Reading a helical binder on a DUF3347 surface

The surface this binder covers is part helix and part loop. The helix offers asparagine, arginine, lysine and a small alanine. The loops beside it offer two neighbouring tyrosines, a lysine, another asparagine and two exposed methionines, and a valine from a strand completes the patch. It is therefore a mixed surface: greasy and aromatic in places, positively charged in others, with polar groups and exposed backbone between them.

The target is a DUF3347 domain-containing protein from Chitinophaga, and the sequence shown may be one domain of it. Every structure and every binding outcome here is computed, not measured.

Target sequence: MRKLLLLLLALAPFTILSAQNKRAIKHNQSLSVAYLAIKDGLVKNDSIAVKKAAIAMTAALEEFKPAGMKAYSQQTFDATKTRLLADVTSMAGTQNVNKQRKYFAGCSEAFWQLTGIIPMYKSTFYYQQCPMTGVTWVSNTDEIKNPYYPKNMLTCGKVIGEHTVSL

The binder is a 78-residue minibinder made of three helices.

Starting binder sequence: DEEEEEAYEIYEEFRKELMRLLKESDDEEEIRELAQKIIMELFKKLIRRGFKDWELMMELEDKFSEELEEYIRRKRRR

In the starting model, helices 2 and 3 make the contacts. On helix 2, I39, M40, F43, K44 and I47 run along the target's N152, M153, Y149 and M132, while Q36 hydrogen-bonds to the backbone of N152. On helix 3, W54 rests against A105 and V135, and M58 covers N98, R101, Y148 and Y149. E55 pairs with K102 and D62 with K151, each a negative charge meeting a positive one. E61 and S65 reach N152. Each candidate below edits the best sequence so far, called the parent sequence.

Should E17K together with M58H be avoided? No, the pair is predicted to improve binding, and both edits carry forward. E17 is on helix 1 and has no steady target contact, as either glutamate or lysine. On helix 3, M58 lies against N98, R101, Y148 and Y149. H58 keeps N98 and Y149, gives up the other two packing contacts, and gains a hydrogen bond to the backbone of Y148. That bond may help, since histidine is polar and methionine is not, but the pair doesn't show which edit matters.

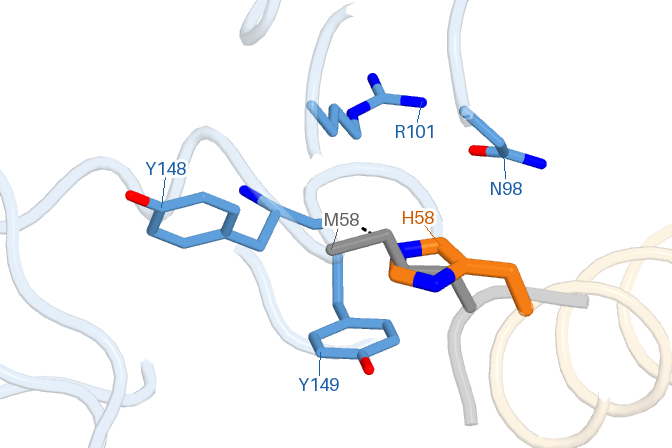
Close-up of M58H with target residues N98, R101, Y148 and Y149; the old side chain is gray, the new one orange and the target blue. In every panel, a dashed line is a polar contact in that particular model; the description keeps to bonds found in a majority of the models.

Does H58A with E61H make this a weaker binder of the target? No, it is predicted to be a far stronger one, and the parent sequence now has A58 and H61. Both positions are on helix 3. H58 touches N98 and Y149 and bonds to the backbone of Y148; A58 keeps only N98. E61 contacts Y149 and hydrogen-bonds to N152, while H61 lies against Y149, P150 and K151 and bonds to the backbone of Y149 and N152. Histidine's aromatic ring probably suits this tyrosine-rich spot, though the two edits are not separated. Nearby, F43, I47 and W54 all gain contact with T133.

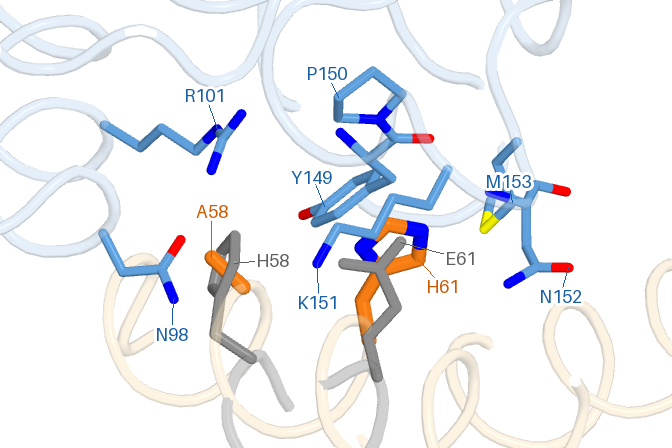
Close-up of H58A and E61H with target residues N98, R101, Y149, P150, K151, N152 and M153.

Does A35F make the association less stable? No, the modelled association becomes more stable, and F35 joins the parent sequence. On helix 2, A35 has no steady contact with the target, whereas F35 covers N152. Around it, R32 gains a hydrogen bond to N152, and Q36 bonds to the backbone of N152 and touches M153. Some contacts go: F43 leaves M153, K44 leaves M132, and H61 drops its bond to the backbone of Y149. The likely reason for the gain is size, since phenylalanine can cover target surface that alanine is too small to reach.

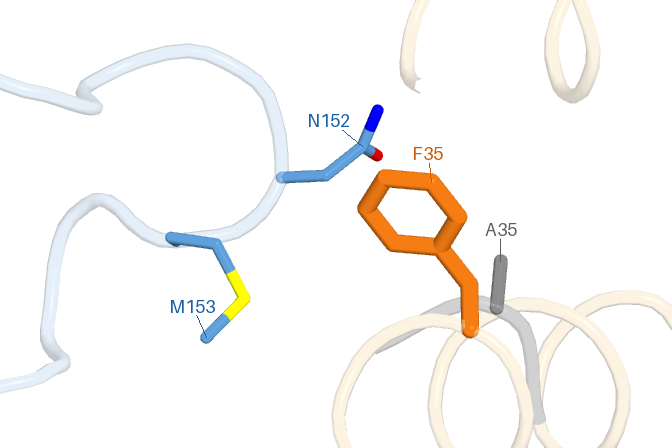
Close-up of A35F with target residues N152 and M153.

Does M57R with A58L sacrifice binding strength? Yes, a great deal of it is predicted to be lost, so the parent sequence stands. On helix 3, M57 rests on Y149 and A58 on N98. With R57 and L58 in place, the model no longer settles on a reliable position for the binder, so no new contacts can be read. A charged arginine may fit poorly where a greasy methionine met a tyrosine. Leucine's bulk is a less certain culprit, because methionine and histidine were both accommodated at 58 earlier. The pair leaves the blame undivided.

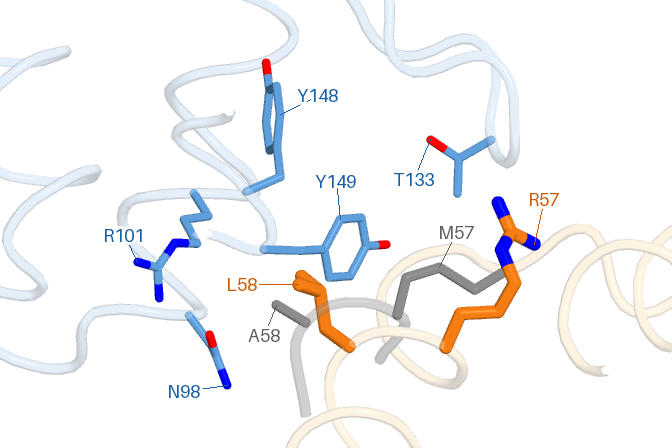
Close-up of M57R and A58L with target residues N98, R101, T133, Y148 and Y149.

Suppose F43I were present. Would this binder become a poorer binder of the target? Yes, a far poorer one by prediction, and the edit is dropped. F43, on helix 2, touches M132, T133 and Y149 at once. With I43 the modelled complex loses its definition, and no dependable contacts remain to compare. This is a single edit, so the loss belongs to it. Isoleucine is greasy too, but it is smaller and has no aromatic ring, which probably leaves this part of the surface poorly filled.

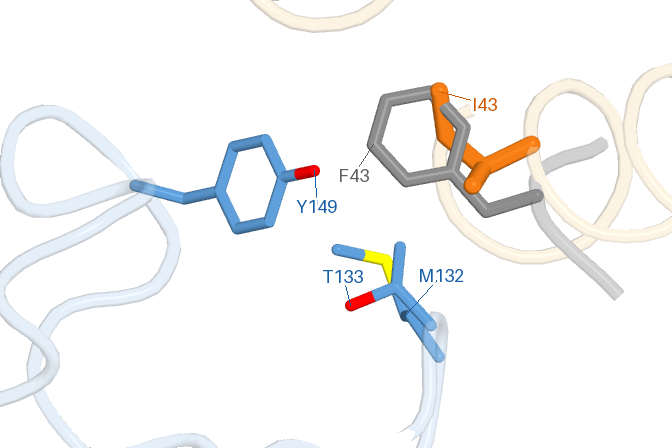
Close-up of F43I with target residues M132, T133 and Y149.

What happens to binding in the I47R variant? It likely goes down, plainly though not drastically, and I47 stays. Near the end of helix 2, I47 sits against T133. R47 still touches T133, adds G134, and hydrogen-bonds to the backbone of P131. So the edit gains contacts at its own position and still loses ground. Placing a charge where a greasy side chain sat may cost more than the new bond returns. Elsewhere M40 loses P131 and E69 loses its hydrogen bond to N152, while S65 gains one there.

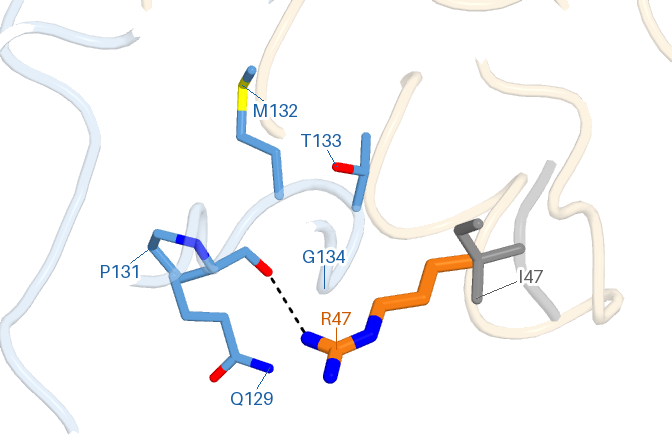
Close-up of I47R with target residues Q129, P131, M132, T133 and G134.

Should Q36R with E70K be avoided? Not necessarily; predicted binding is about the same, and the parent sequence is kept. Q36 is on helix 2, where it bonds to the backbone of N152 and touches M153. R36 does both as well, probably because arginine is also long, polar and able to hydrogen-bond. E70, on helix 3, has no steady target contact before or after the edit. Around them, R32 loses its hydrogen bond to N152 and S65 gains one, with no clear net effect.

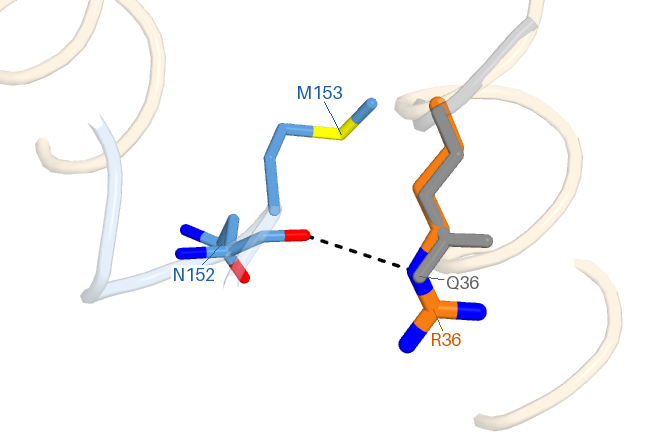
Close-up of Q36R with target residues N152 and M153.

Does Q36R with F43I make this a weaker binder of the target? Yes, a far weaker one by prediction, and neither edit is kept. Both residues are on helix 2: Q36 at N152 and M153, F43 at M132, T133 and Y149. The model again fails to place the binder with any assurance. F43I did the same on its own, so the missing aromatic ring is the likelier cause, and R36 does not make up for it.

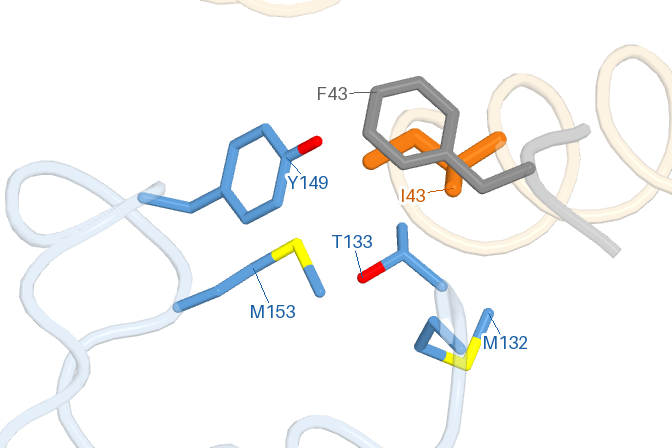
Close-up of F43I with target residues M132, T133, Y149 and M153.

Does Q36R alone make the association less stable? No, its computed stability is about the same, and Q36 remains in the parent sequence. R36 keeps the hydrogen bond to the backbone of N152 and the contact with M153. The surrounding shifts match those seen when E70K came along: R32 loses its bond to N152, S65 gains one, and H61 bonds to the backbone of N152 instead of K151. Either polar side chain seems to serve here.

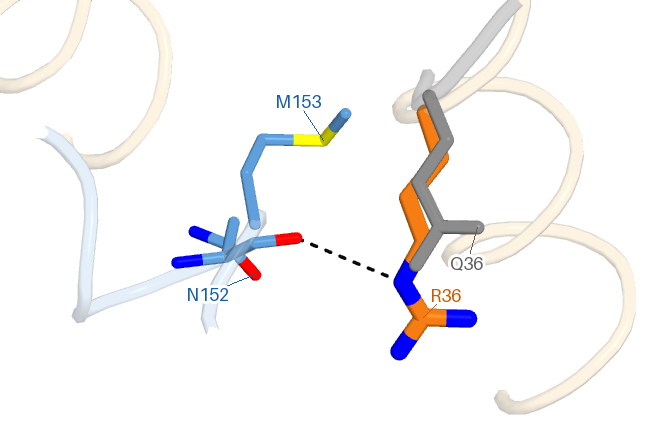
Close-up of Q36R as a single edit with target residues N152 and M153.

Does R32Y with D62H sacrifice binding strength? Yes, heavily, according to the prediction, and the parent sequence is unchanged. R32, on helix 2, hydrogen-bonds to N152. D62, on helix 3, hydrogen-bonds to N98 and forms a salt bridge with K151. With both edits the pose becomes unreliable. Histidine does not carry aspartate's negative charge, so the pairing with K151 is probably lost. R32Y may contribute too, since it was not tried alone.

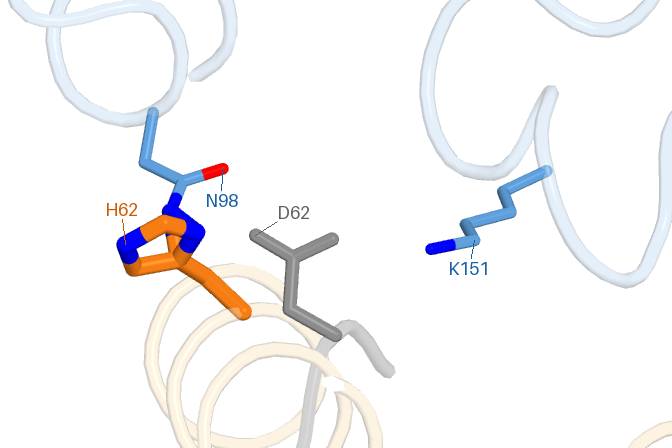
Close-up of D62H with target residues N98 and K151.

Suppose M40K were present. Would this binder become a poorer binder of the target? No, it is expected to be about as good as before, and M40 stays. On helix 2, M40 touches P131 and M132. K40 holds on to M132 and trades P131 for M153, which F35 now touches as well. Lysine has a long greasy stretch before its charged end, and that may be enough to stand in for methionine at this spot.

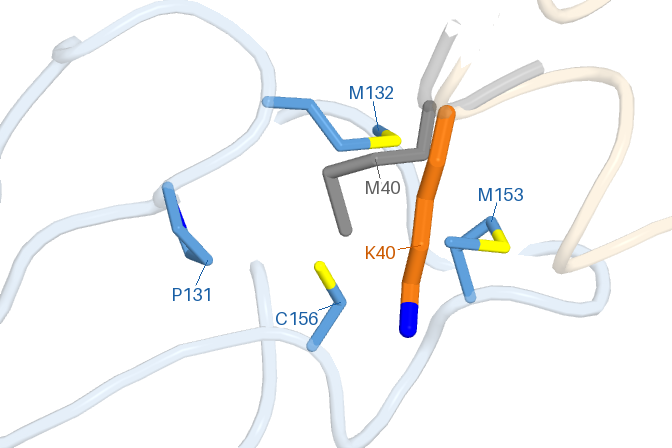
Close-up of M40K with target residues P131, M132, M153 and C156.

What happens to binding in the variant with Q36H and E55L? It likely goes down, and by a large margin, so both edits are set aside. H36, on helix 2, keeps Q36's contacts with N152 and M153. On helix 3, E55 lies against N98, K99 and K102 and forms a salt bridge with K99. L55 touches the same three residues but has no charge to offer the lysines, which is the most visible loss. Q36H was not tested separately, so it may share the blame.

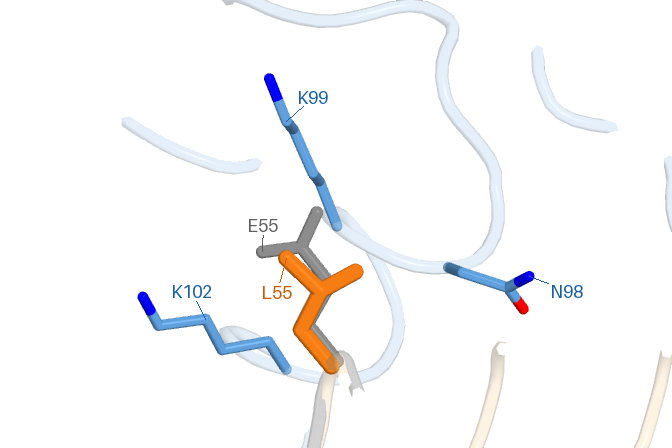
Close-up of E55L with target residues N98, K99 and K102.

Should E55Q with D62E be avoided? Yes, predicted binding drops sharply, and the parent sequence holds. Both positions are on helix 3, and both are negative charges facing target lysines: E55 pairs with K99, D62 with K151. The model gives no trustworthy arrangement for the edited pair. Glutamine is close to glutamate in size but uncharged, so the K99 salt bridge probably goes. D62E keeps its charge and only adds length, and its share of the loss is unknown.

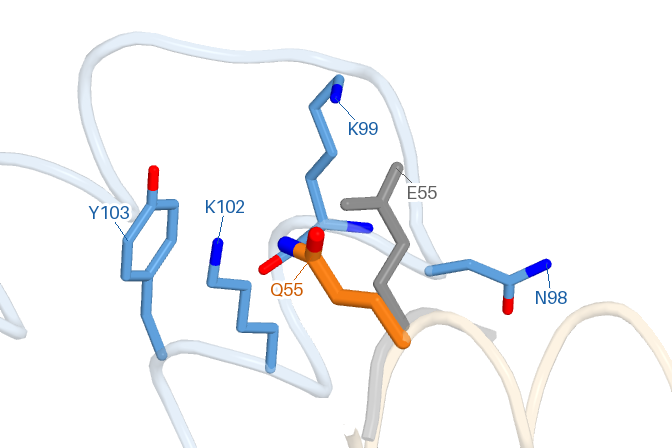
Close-up of E55Q, with the variant laid onto the earlier design's pose, and target residues N98, K99, K102 and Y103.

Does K44M with H61L make this a weaker binder of the target? Yes, much weaker by prediction, and neither edit is carried forward. K44, on helix 2, only grazes P131 and M132. H61, on helix 3, does more: it lies against Y149 and K151 and bonds to the backbone of K151. The edited complex can't be modelled with confidence. Leucine's side chain cannot hydrogen-bond, which may explain part of the loss, but the two edits are not told apart.

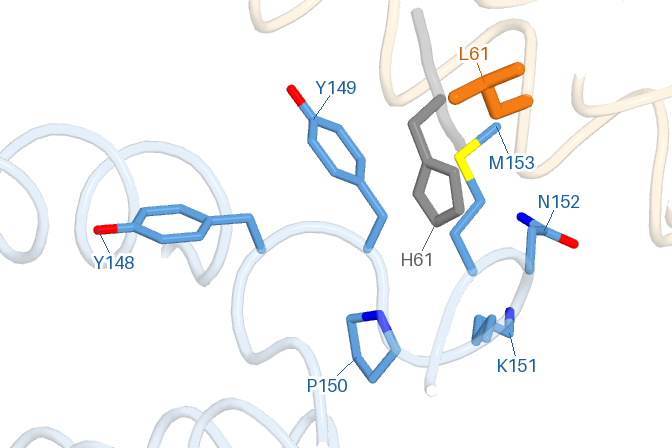
Close-up of H61L with target residues Y148, Y149, P150, K151, N152 and M153.

Does I39P with I47L make the association less stable? Yes, far less stable in the prediction, and both isoleucines stay. On helix 2, I39 sits firmly against M153, while P39 has only a faint contact there. L47 still touches T133, as I47 does. Nearby, R32 and F35 lose N152 and Q36 loses M153, though H61 gains contacts with both target residues. Proline tends to disrupt a helix, so I39P is the likelier source of trouble, though I47L was not tested by itself.

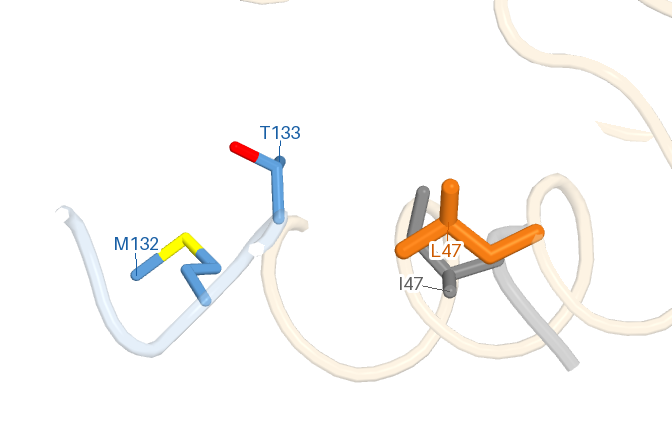
Close-up of I47L with target residues M132 and T133.

Does F35W with E59Q sacrifice binding strength? Yes, much of it is predicted to go, and F35 and E59 remain. W35, on helix 2, covers N152 as F35 does and adds M153. Q59, on helix 3, still touches N98 as E59 does. Q36 loses M153, M40 loses P131, and H61 loses its bond to the backbone of K151. These contacts don't account for so large a drop, and the pair doesn't show which edit is responsible.

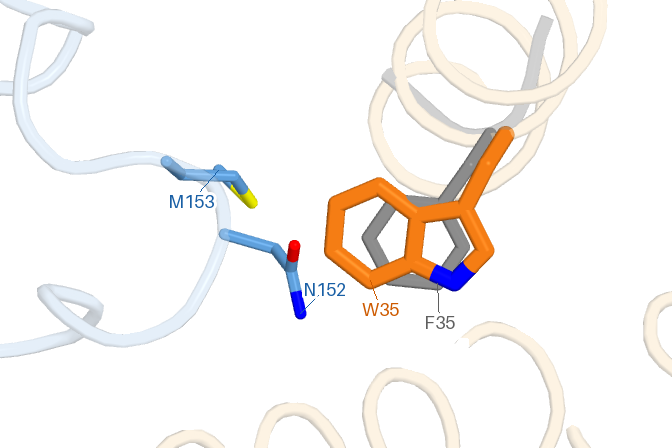
Close-up of F35W with target residues N152 and M153.

Suppose I31M and F43I were present. Would this binder become a poorer binder of the target? Yes, a far poorer one by prediction, and the parent sequence stays as it is. Position 31, on helix 2, has no steady target contact with either side chain. This time the contacts of I43 can be read: it keeps M132 but loses T133 and Y149. W54 also leaves A105, and M57 leaves Y149. The smaller side chain, with no ring, again seems unable to cover what phenylalanine covers.

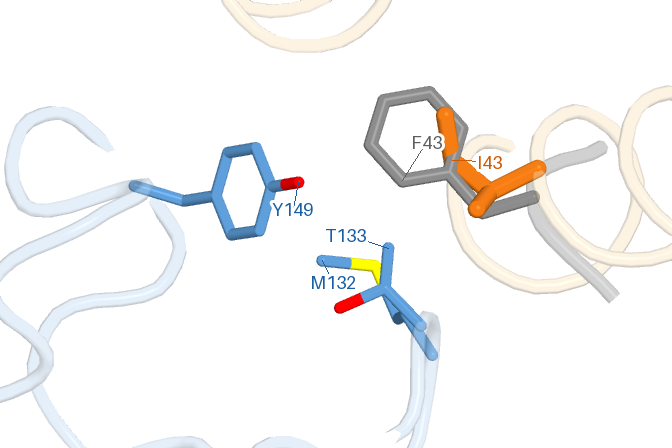
Close-up of F43I with target residues M132, T133 and Y149.

The best design overall is therefore the parent sequence reached with A35F. It differs from the start by E17K, A35F, M58A and E61H, and it is predicted to bind far better than the starting design.

Final binder sequence: DEEEEEAYEIYEEFRKKLMRLLKESDDEEEIRELFQKIIMELFKKLIRRGFKDWELMAELHDKFSEELEEYIRRKRRR

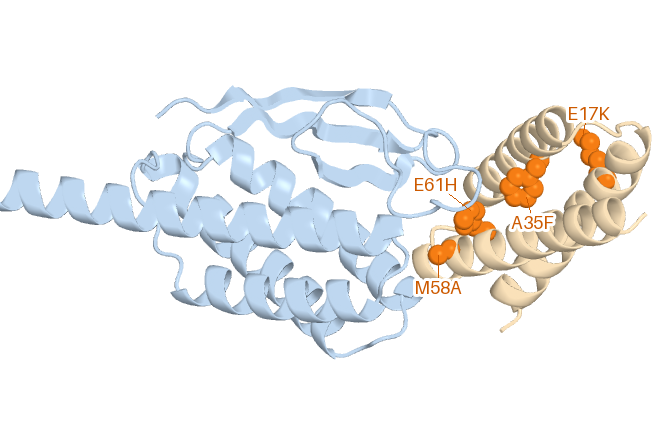
The whole final complex, with the target pale blue, the binder pale orange and the side chains that differ from the start shown as orange spheres.

What does this target want from a binder? The predictions favor an aromatic, greasy face on helix 2. The clearest case is F43, which covers M132, T133 and Y149; isoleucine there does badly alone and in both pairs. F35 over N152 improves on alanine, while tryptophan remains unproven because it came with E59Q. I47 against T133 is better left greasy than made arginine. I39 against M153 is best not swapped for proline, though that edit was tried only in a pair.

Other positions on helix 2 are more forgiving. Position 36 accepts glutamine or arginine, both able to bond to the backbone of N152, and position 40 accepts methionine or lysine.

On helix 3, the predictions favor negative charges facing the target's lysines: E55 toward K99, and D62 toward K151. Every replacement tried at either position came in a losing pair, so the case is strong but not isolated. H61 beside Y149 and K151 appears valuable, with the caution that it arrived together with A58. Avoid uncharged side chains opposite the lysines, anything smaller than phenylalanine at 43, and a charge in place of I47.